# Substitutions in a minibinder against a bacterial HEAT repeat protein

A loop tryptophan was the most distinctive residue of this site on the target, a bacterial HEAT repeat domain-containing protein. Beside it, two helices presented a largely nonpolar surface edged with charged side chains.

Target sequence: MAARLDWQRLCAVLEDLARRDWLHVDAMVAAYRAVVATVHPALLEERLERSSDPRLRRLALEALKRAVRPKEGWSTELRAKLTAYRSDPSPLVAGAAAYVFLPEG

Starting minibinder, 75 residues: MSEEREFSREEVRKYLEEDLKRVAEVAKELSADDPEEAFVEFLEFFIEKVLEGKLREYDGKKTAKEFLKRIRKSS

Co-folded model of the target and the binder:
């Protein structure tokens, strides 16, 4: 595991950008996807999901989606988190979460 | 120029949006070992450049070139 970056440092700079109202979440998601060859989403997700800023919670949702392993699918904990995102008071977060397919009948 | 100017939040969001497109293209080439670190370093550098408040205009291409020089010197 290439863990030279402290994921908390990334969270701190994202929180700083959001506090300043400089954060463009769609562009940030796209850049993150393009730059990161290996994703370690748990640390990112765990910190940002608690934010009062819906843009940061939207990034937490993106990290949650990457935590789902295809062979193992959605664990009880991950399903509970998705449900919370789907009930998020922000349309930015809830709307994105609504499009996440949950494969269970 | 001796004139300093603060950028509006909307201006900074637009500058950051454009820079994120450039960083995504360049960071893959620069950070074969740890692209997440390069990404975070650029975001910190961006904040530094905007807060210096010494520019009449923000020039994203010039900023990206300065960043590349900084990280190449330190490696």
């Amino acid at each position: 595991m290439a863990a030279r970056l402290d994921w908390q440092r990334l969270c701190a700079v994202l929180e700083d950008l959001a506090r300043r109202d400089w954060l463009h979440v769609d562009a940030m998601v796209a850049a993150y996807r393009a730059v990161v060859a290996t994703v370690h989403p748990a640390l990112l997700e765990e910190r940002l999901e608690r934010s009062s800023d819906p843009r940061l919670r939207r990034l937490a949702l993106e990290a949650l989606k990457r935590a789902v392993r295809p062979k193992e699918g959605w664990s009880t904990e991950l399903r509970a988190k998705l449900t919370a995102y789907r009930s998020d008071p922000s349309p930015l977060v809830a709307g994105a979460a609504a499009y996440v397919f949950l494969p269970e009948g | 120029m001796s004139e300093e100017r603060e950028f509006s939040r909307e201006e900074v969001r637009k500058y950051l949006e454009e820079d994120l497109k450039r960083v995504a293209e360049v960071a893959k080439e620069l950070s074969a070992d740890d692209p997440e670190e390069a990404f975070v370093e650029f975001l910190e550098f961006f904040i530094e450049k905007v807060l210096e408040g010494k520019l009449r205009e923000y020039d994203g291409k010039k900023t990206a070139k300065e960043f590349l020089k900084r990280i190449r010197k330190s490696s």

All structures and binding outcomes described here were computed, not measured.

In the starting model, binder helix 1 ran from the target loop bearing D21 and W22 toward target A27, A31 and A34. Binder helix 2 lay against target L10, V13, L17 and M28 and also reached W22. Each trial modified the parent sequence, meaning the best design up to that point. Substitutions always refer to the binder.

## Trial 1: R13→V + D33→E

The R13→V + D33→E variant was predicted to bind the target less tightly than the parent sequence. In helix 1, R13 had formed a salt bridge with target D21 and a hydrogen bond to its backbone. Valine touched target W22 and H24 but could supply neither polar interaction. That loss was the likelier cause, since loop position 33 made no lasting contact in either form.

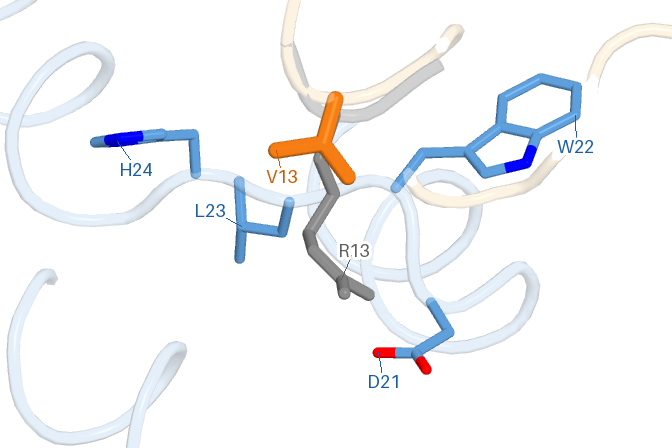
R13→V beside target D21, W22, L23 and H24, with the old side chain gray, the new one orange and target residues blue. Each close-up shows one of several predicted models, with close polar atoms joined by dashes; the description keeps to bonds found in a majority of the models.

## Trial 2: L16→M

For L16→M, predicted binding was much lower. L16 in helix 1 had rested against target L17, whereas the variant could not be placed reliably on the target. The longer, more flexible methionine may have fitted this spot less well than a branched leucine.

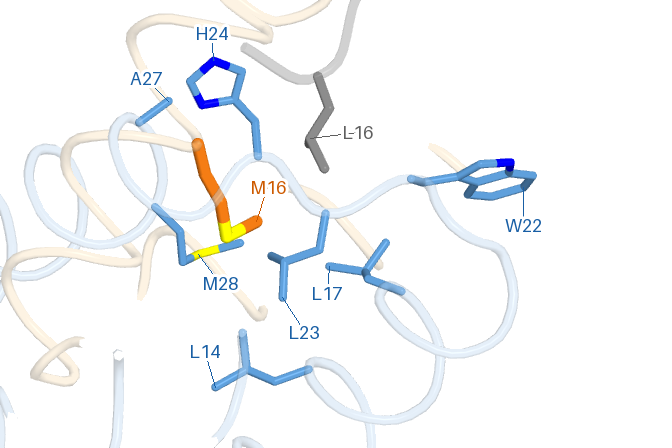
L16→M overlaid on the parent pose, near target L17, W22 and M28.

## Trial 3: D33→W

D33→W was worth a look, because it greatly impaired modelled binding. The loop aspartate had no persistent target contact, yet the tryptophan variant had no dependable binding mode. The contacts did not explain the result.

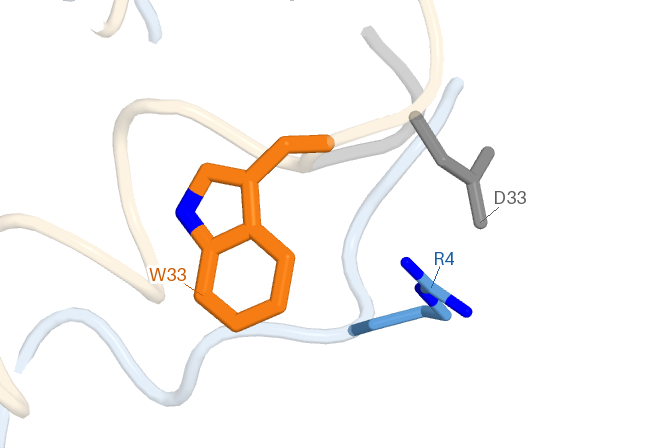
D33→W overlaid on the parent pose, near target R4.

## Trial 4: R9→P

The R9→P variant was expected to bind more tightly, and it became the parent sequence. Proline in helix 1 kept contact with target D21 but gave up the arginine's salt bridge, while binder F39 lost contact with target Y32. These losses did not account for a gain. Possibly a compact residue with a constrained backbone suited this edge of the interface.

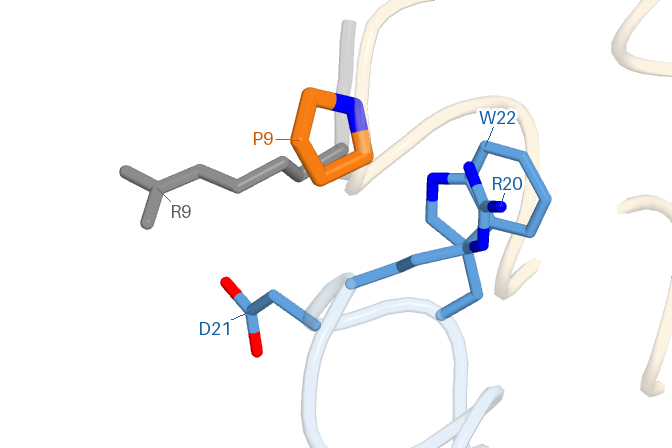
R9→P beside target R20, D21 and W22.

## Trial 5: P9→Y + I47→Y

For P9→Y + I47→Y, computed binding was far lower. P9 had touched target D21, and I47 in helix 2 had sat against target L17 and W22. No convincing complex emerged with the tyrosines. Either ring could have crowded the region around the target loop, but their effects were not separated.

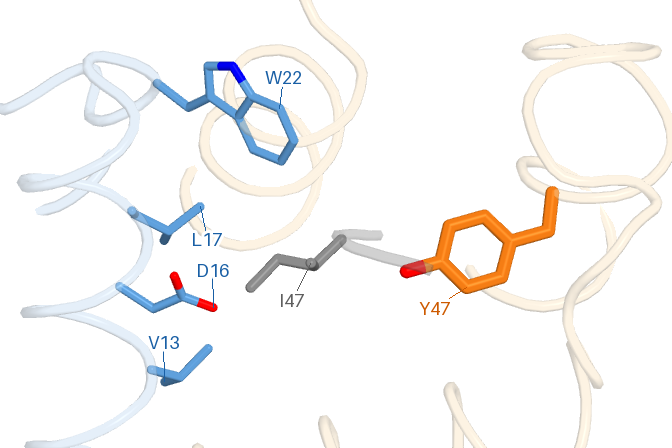
I47→Y overlaid on the parent pose, near target V13, D16, L17 and W22.

## Trial 6: E36→W

E36→W merited a note, because it left predicted binding about where it was. The helix 2 glutamate had touched target A37 and V39, while tryptophan spread across target D6, W7, L10, V36 and V39. Covering more of this edge brought no evident benefit, and the substitution was not kept.

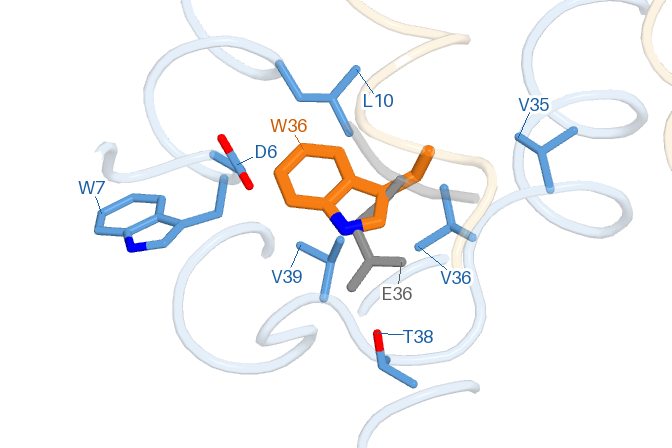
E36→W among target D6, W7, L10, V36 and V39.

## Trial 7: L43→A

The L43→A variant was predicted to bind far less tightly than the parent sequence. From helix 2, L43 had bridged target V13 and M28, which lie on separate helices. With alanine, the binder's placement became uncertain, probably because a methyl group could not fill that nonpolar space.

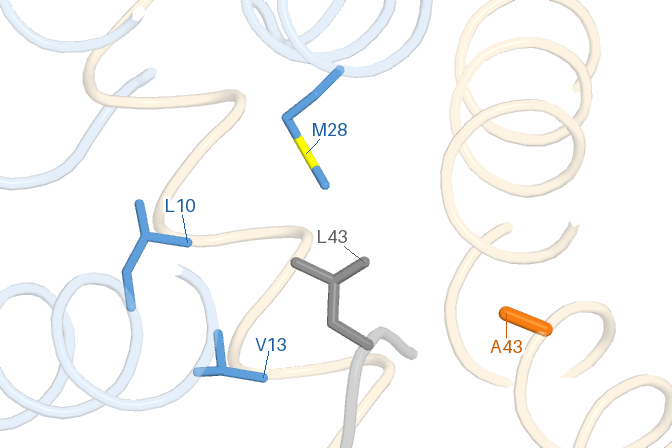
L43→A overlaid on the parent pose, near target L10, V13 and M28.

## Trial 8: V40→I

For V40→I, modelled binding was essentially steady. Isoleucine in helix 2 preserved the valine's contacts with target R9 and L10 and also reached target D6. There seemed to be room for the extra carbon but little reward, so the parent sequence retained valine.

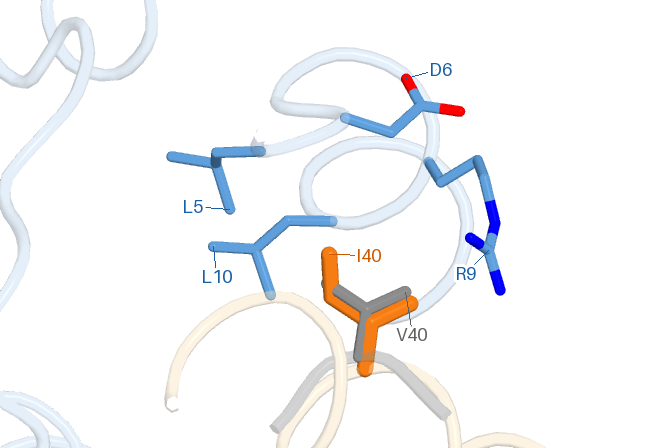
V40→I beside target L5, D6, R9 and L10.

## Trial 9: L43→R

L43→R was of interest, because it severely weakened predicted binding. Leucine had lain against target V13 and M28, and the arginine variant found no well-defined position. Burying a charge there was presumably costly. Together with the alanine result, this suggested a need for both bulk and nonpolar character.

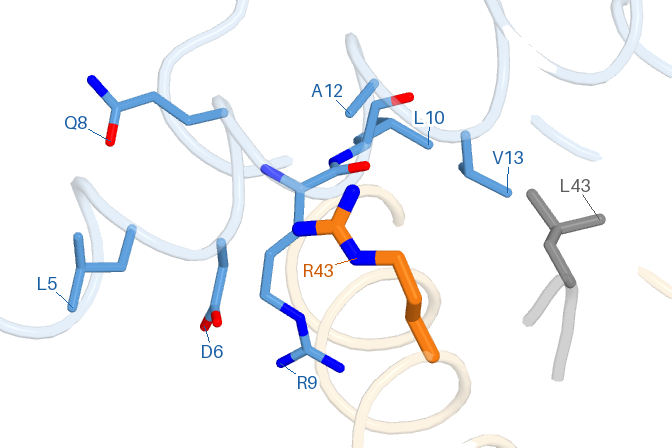
L43→R overlaid on the parent pose, near target R9, L10 and V13.

## Trial 10: V12→I + D34→N

The V12→I + D34→N variant was expected to bind more tightly, and both substitutions entered the parent sequence. Position 12 in helix 1 touched target W22 before and after, while loop position 34 had no stable target contact. Isoleucine may have covered the indole ring more fully, although removing the loop charge could also have contributed.

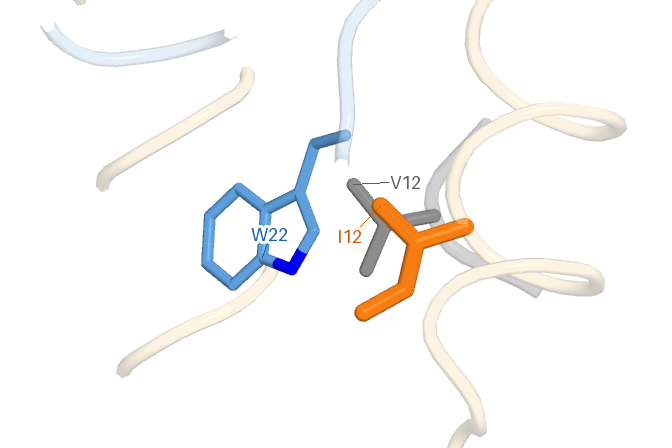
V12→I against target W22.

## Trial 11: P9→M

For P9→M, predicted binding was much lower. Methionine kept the contact with target D21 and added target W22, but binder R13 lost its contact with target L23 and its proximity to the like-charged target R55. Replacing proline may have shifted how helix 1 met the loop, in keeping with proline's earlier advantage over another long side chain, arginine.

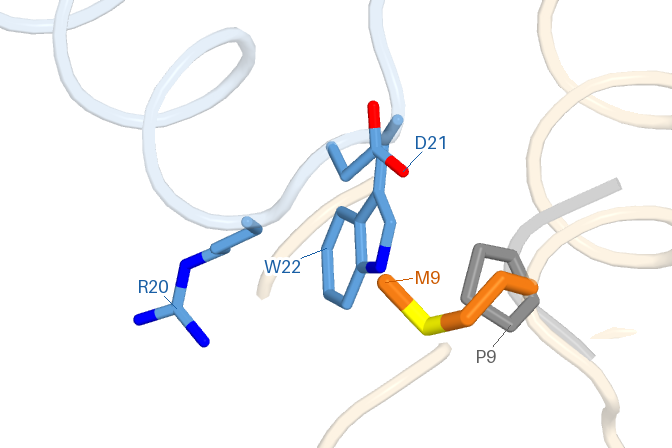
P9→M beside target R20, D21 and W22.

## Trial 12: E17→D + V40→A

E17→D + V40→A deserved a look, because it sharply reduced computed binding. In helix 1, the shorter aspartate still touched target A27 but no longer reached H24. Alanine stayed against target R9 and L10, while binder I47 lost target D16. New salt bridges from binder E37 and E41 to target R9 evidently did not compensate. Either shortened side chain could have been responsible.

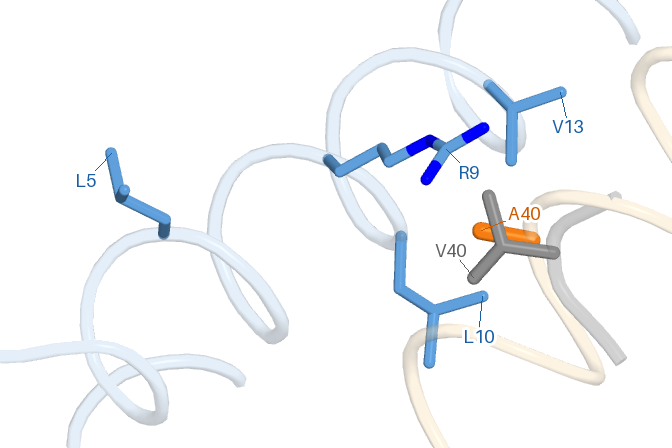
V40→A beside target L5, R9, L10 and V13.

## Trial 13: L20→G

The L20→G variant was predicted to bind far more weakly than the parent sequence. L20 in helix 1 had covered target A27, M28 and A31, and no reliable complex was obtained without it. Glycine probably left that nonpolar patch bare, and its flexibility may also have loosened the helix.

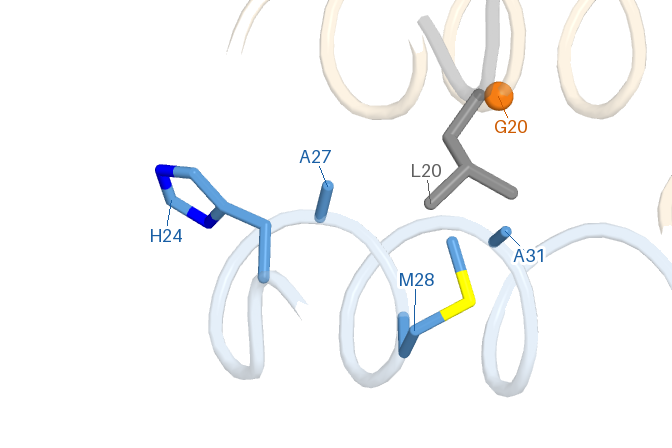
L20→G opposite target H24, A27, M28 and A31.

## Trial 14: A24→V

For A24→V, predicted binding was higher, and the variant became the parent sequence. Alanine in helix 1 had only grazed target A30, A31 and A34, whereas valine settled against all of them. These small target side chains apparently left a shallow hollow that the branched valine could fill.

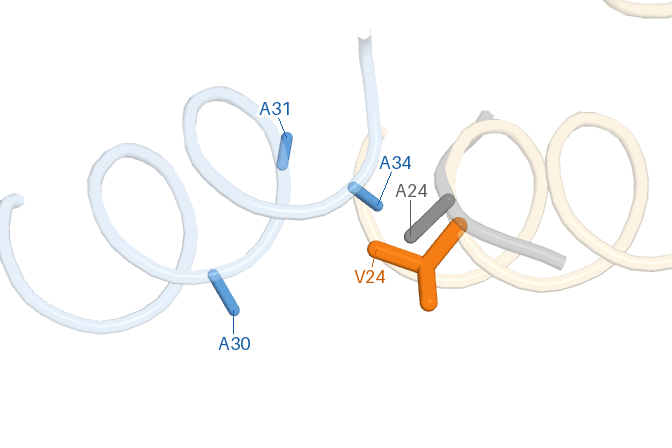
A24→V opposite target A30, A31 and A34.

## Trial 15: L16→Q + E17→A

L16→Q + E17→A was worth noting, because it strongly impaired modelled binding. Binder L16 had contacted target L17, and binder E17 had lain along target H24 and A27. The variant gave no trustworthy arrangement on the target. A polar amide in a nonpolar spot was a plausible cause, but so was truncating the neighbouring glutamate.

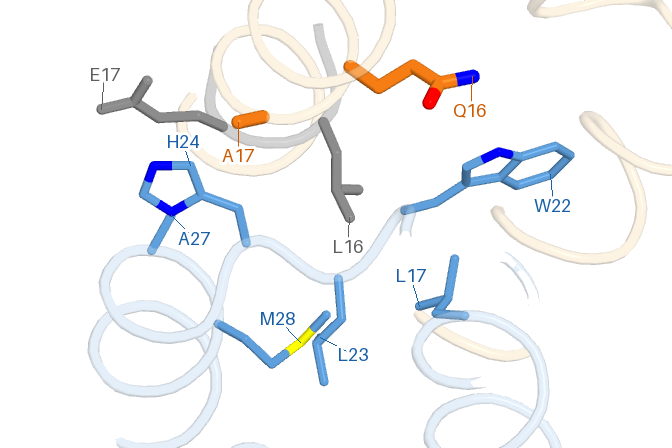
L16→Q + E17→A overlaid on the parent pose, near target L17, H24, A27 and M28.

## Trial 16: I12→V + L16→M

The I12→V + L16→M variant was expected to bind less tightly than the parent sequence. Valine still touched target W22. Methionine extended beyond target L17 to W22, L23, H24 and M28, while binder I47 lost target D16. Unlike in trial 2, methionine was accommodated in a defined complex, but touching more residues need not mean a better fit. The reversion at position 12 may have shared in the decline.

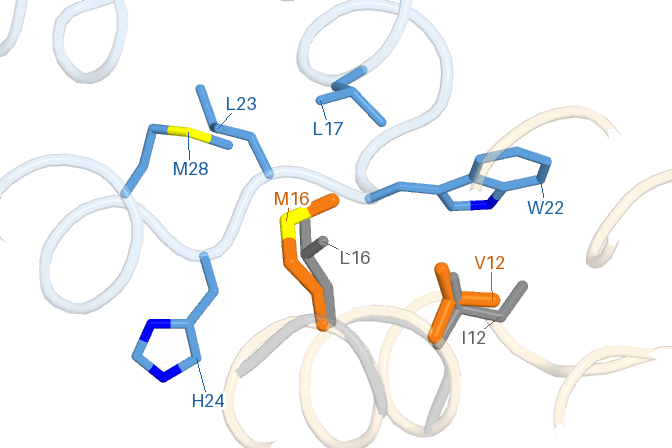
I12→V + L16→M beside target L17, W22, L23, H24 and M28.

## Trial 17: R13→Y

For R13→Y, computed binding was far lower. Arginine had lain along target D21, W22 and L23, and the tyrosine variant could not be positioned with confidence. Like valine earlier, tyrosine had no charge to pair with target D21. This suggested that arginine's polar interactions outweighed any repulsion from nearby target R55.

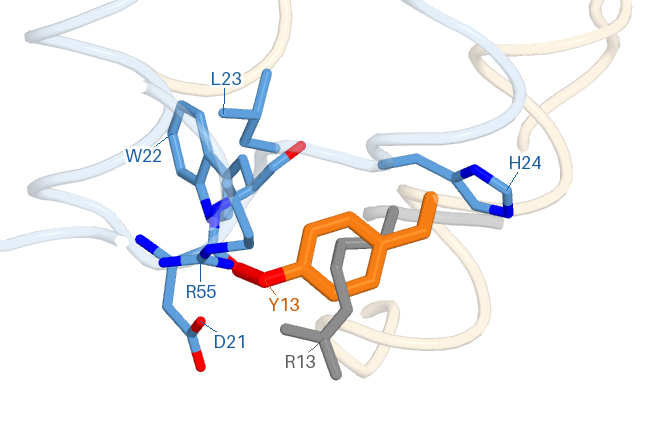
R13→Y near target D21, W22, L23, H24 and R55.

## Trial 18: I47→R + T63→I

I47→R + T63→I merited a look, because it weakened predicted binding. Arginine traded the isoleucine's packing against target D16, L17 and W22 for a salt bridge with D16. Binder L16 also lost target L17, while binder E44 gained contact with target V13. Position 63 in helix 3 had no regular target contact either way, so the lost packing was the more probable cause.

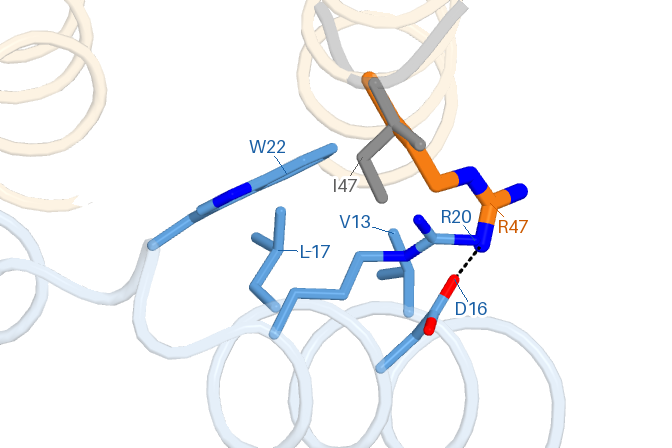
I47→R among target V13, D16, L17, R20 and W22.

## Trial 19: I47→P

The I47→P variant was predicted to bind less tightly than the parent sequence. Proline only brushed the isoleucine's partners, target D16, L17 and W22. Binder L16, V24 and A27 lost contact with target L17, A30 and A34, respectively. Binder R13 newly touched target H24, and binder E17 and E36 gained hydrogen bonds to target H24 and T38. Such scattered changes suggested that proline had distorted helix 2 and shifted the binder.

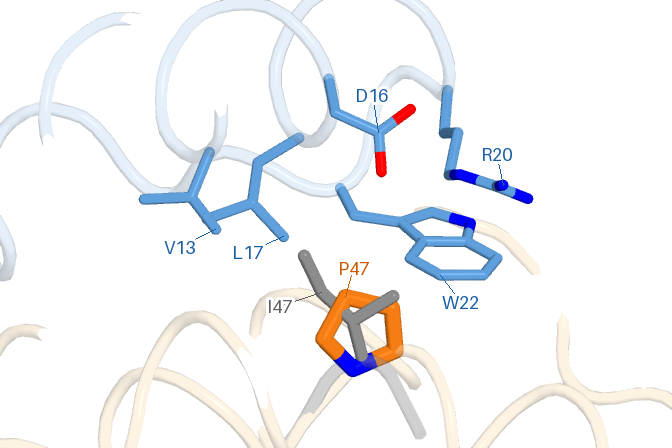
I47→P among target V13, D16, L17, R20 and W22.

## The resulting design

The best design came from trial 14 and carried R9→P + V12→I + A24→V + D34→N. It was predicted to bind far better than the starting design, and its interface was modelled with confidence.

Final sequence: MSEEREFSPEEIRKYLEEDLKRVVEVAKELSADNPEEAFVEFLEFFIEKVLEGKLREYDGKKTAKEFLKRIRKSS

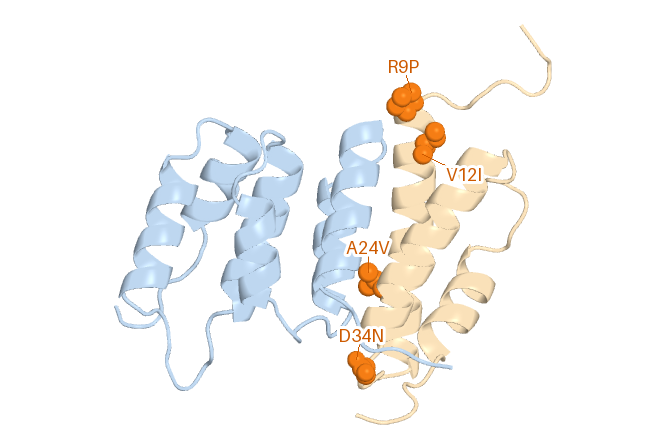
The whole final complex, with the target pale blue, the binder pale orange and side chains that differ from the start as orange spheres.

## What the predictions favored

Across the target helices, the predictions favored a closely fitted nonpolar face: binder L16 against target L17, L20 over target A27, M28 and A31, and L43 between target V13 and M28. Valine was preferred to alanine at binder position 24, facing the target's alanine patch. Binder F39 also lay on this surface, and binder E44 paired with target R9, but neither was varied.

At the target loop, they favored arginine at binder position 13 to engage target D21, with proline at position 9. Target W22 was surrounded by aliphatic side chains from binder I12, I47, V50 and L51. Of these, I12 was introduced only together with N34, and the last two were untested.

The models argued against shrinking binder L20 or L43, putting a charge at position 43, or using methionine at 16 or proline at 47. Paired substitutions also cast doubt on glutamine at 16 and on arginine or tyrosine at 47. Extra bulk at binder positions 36 and 40 was tolerated without benefit, and new salt bridges did not rescue variants that had lost packing elsewhere.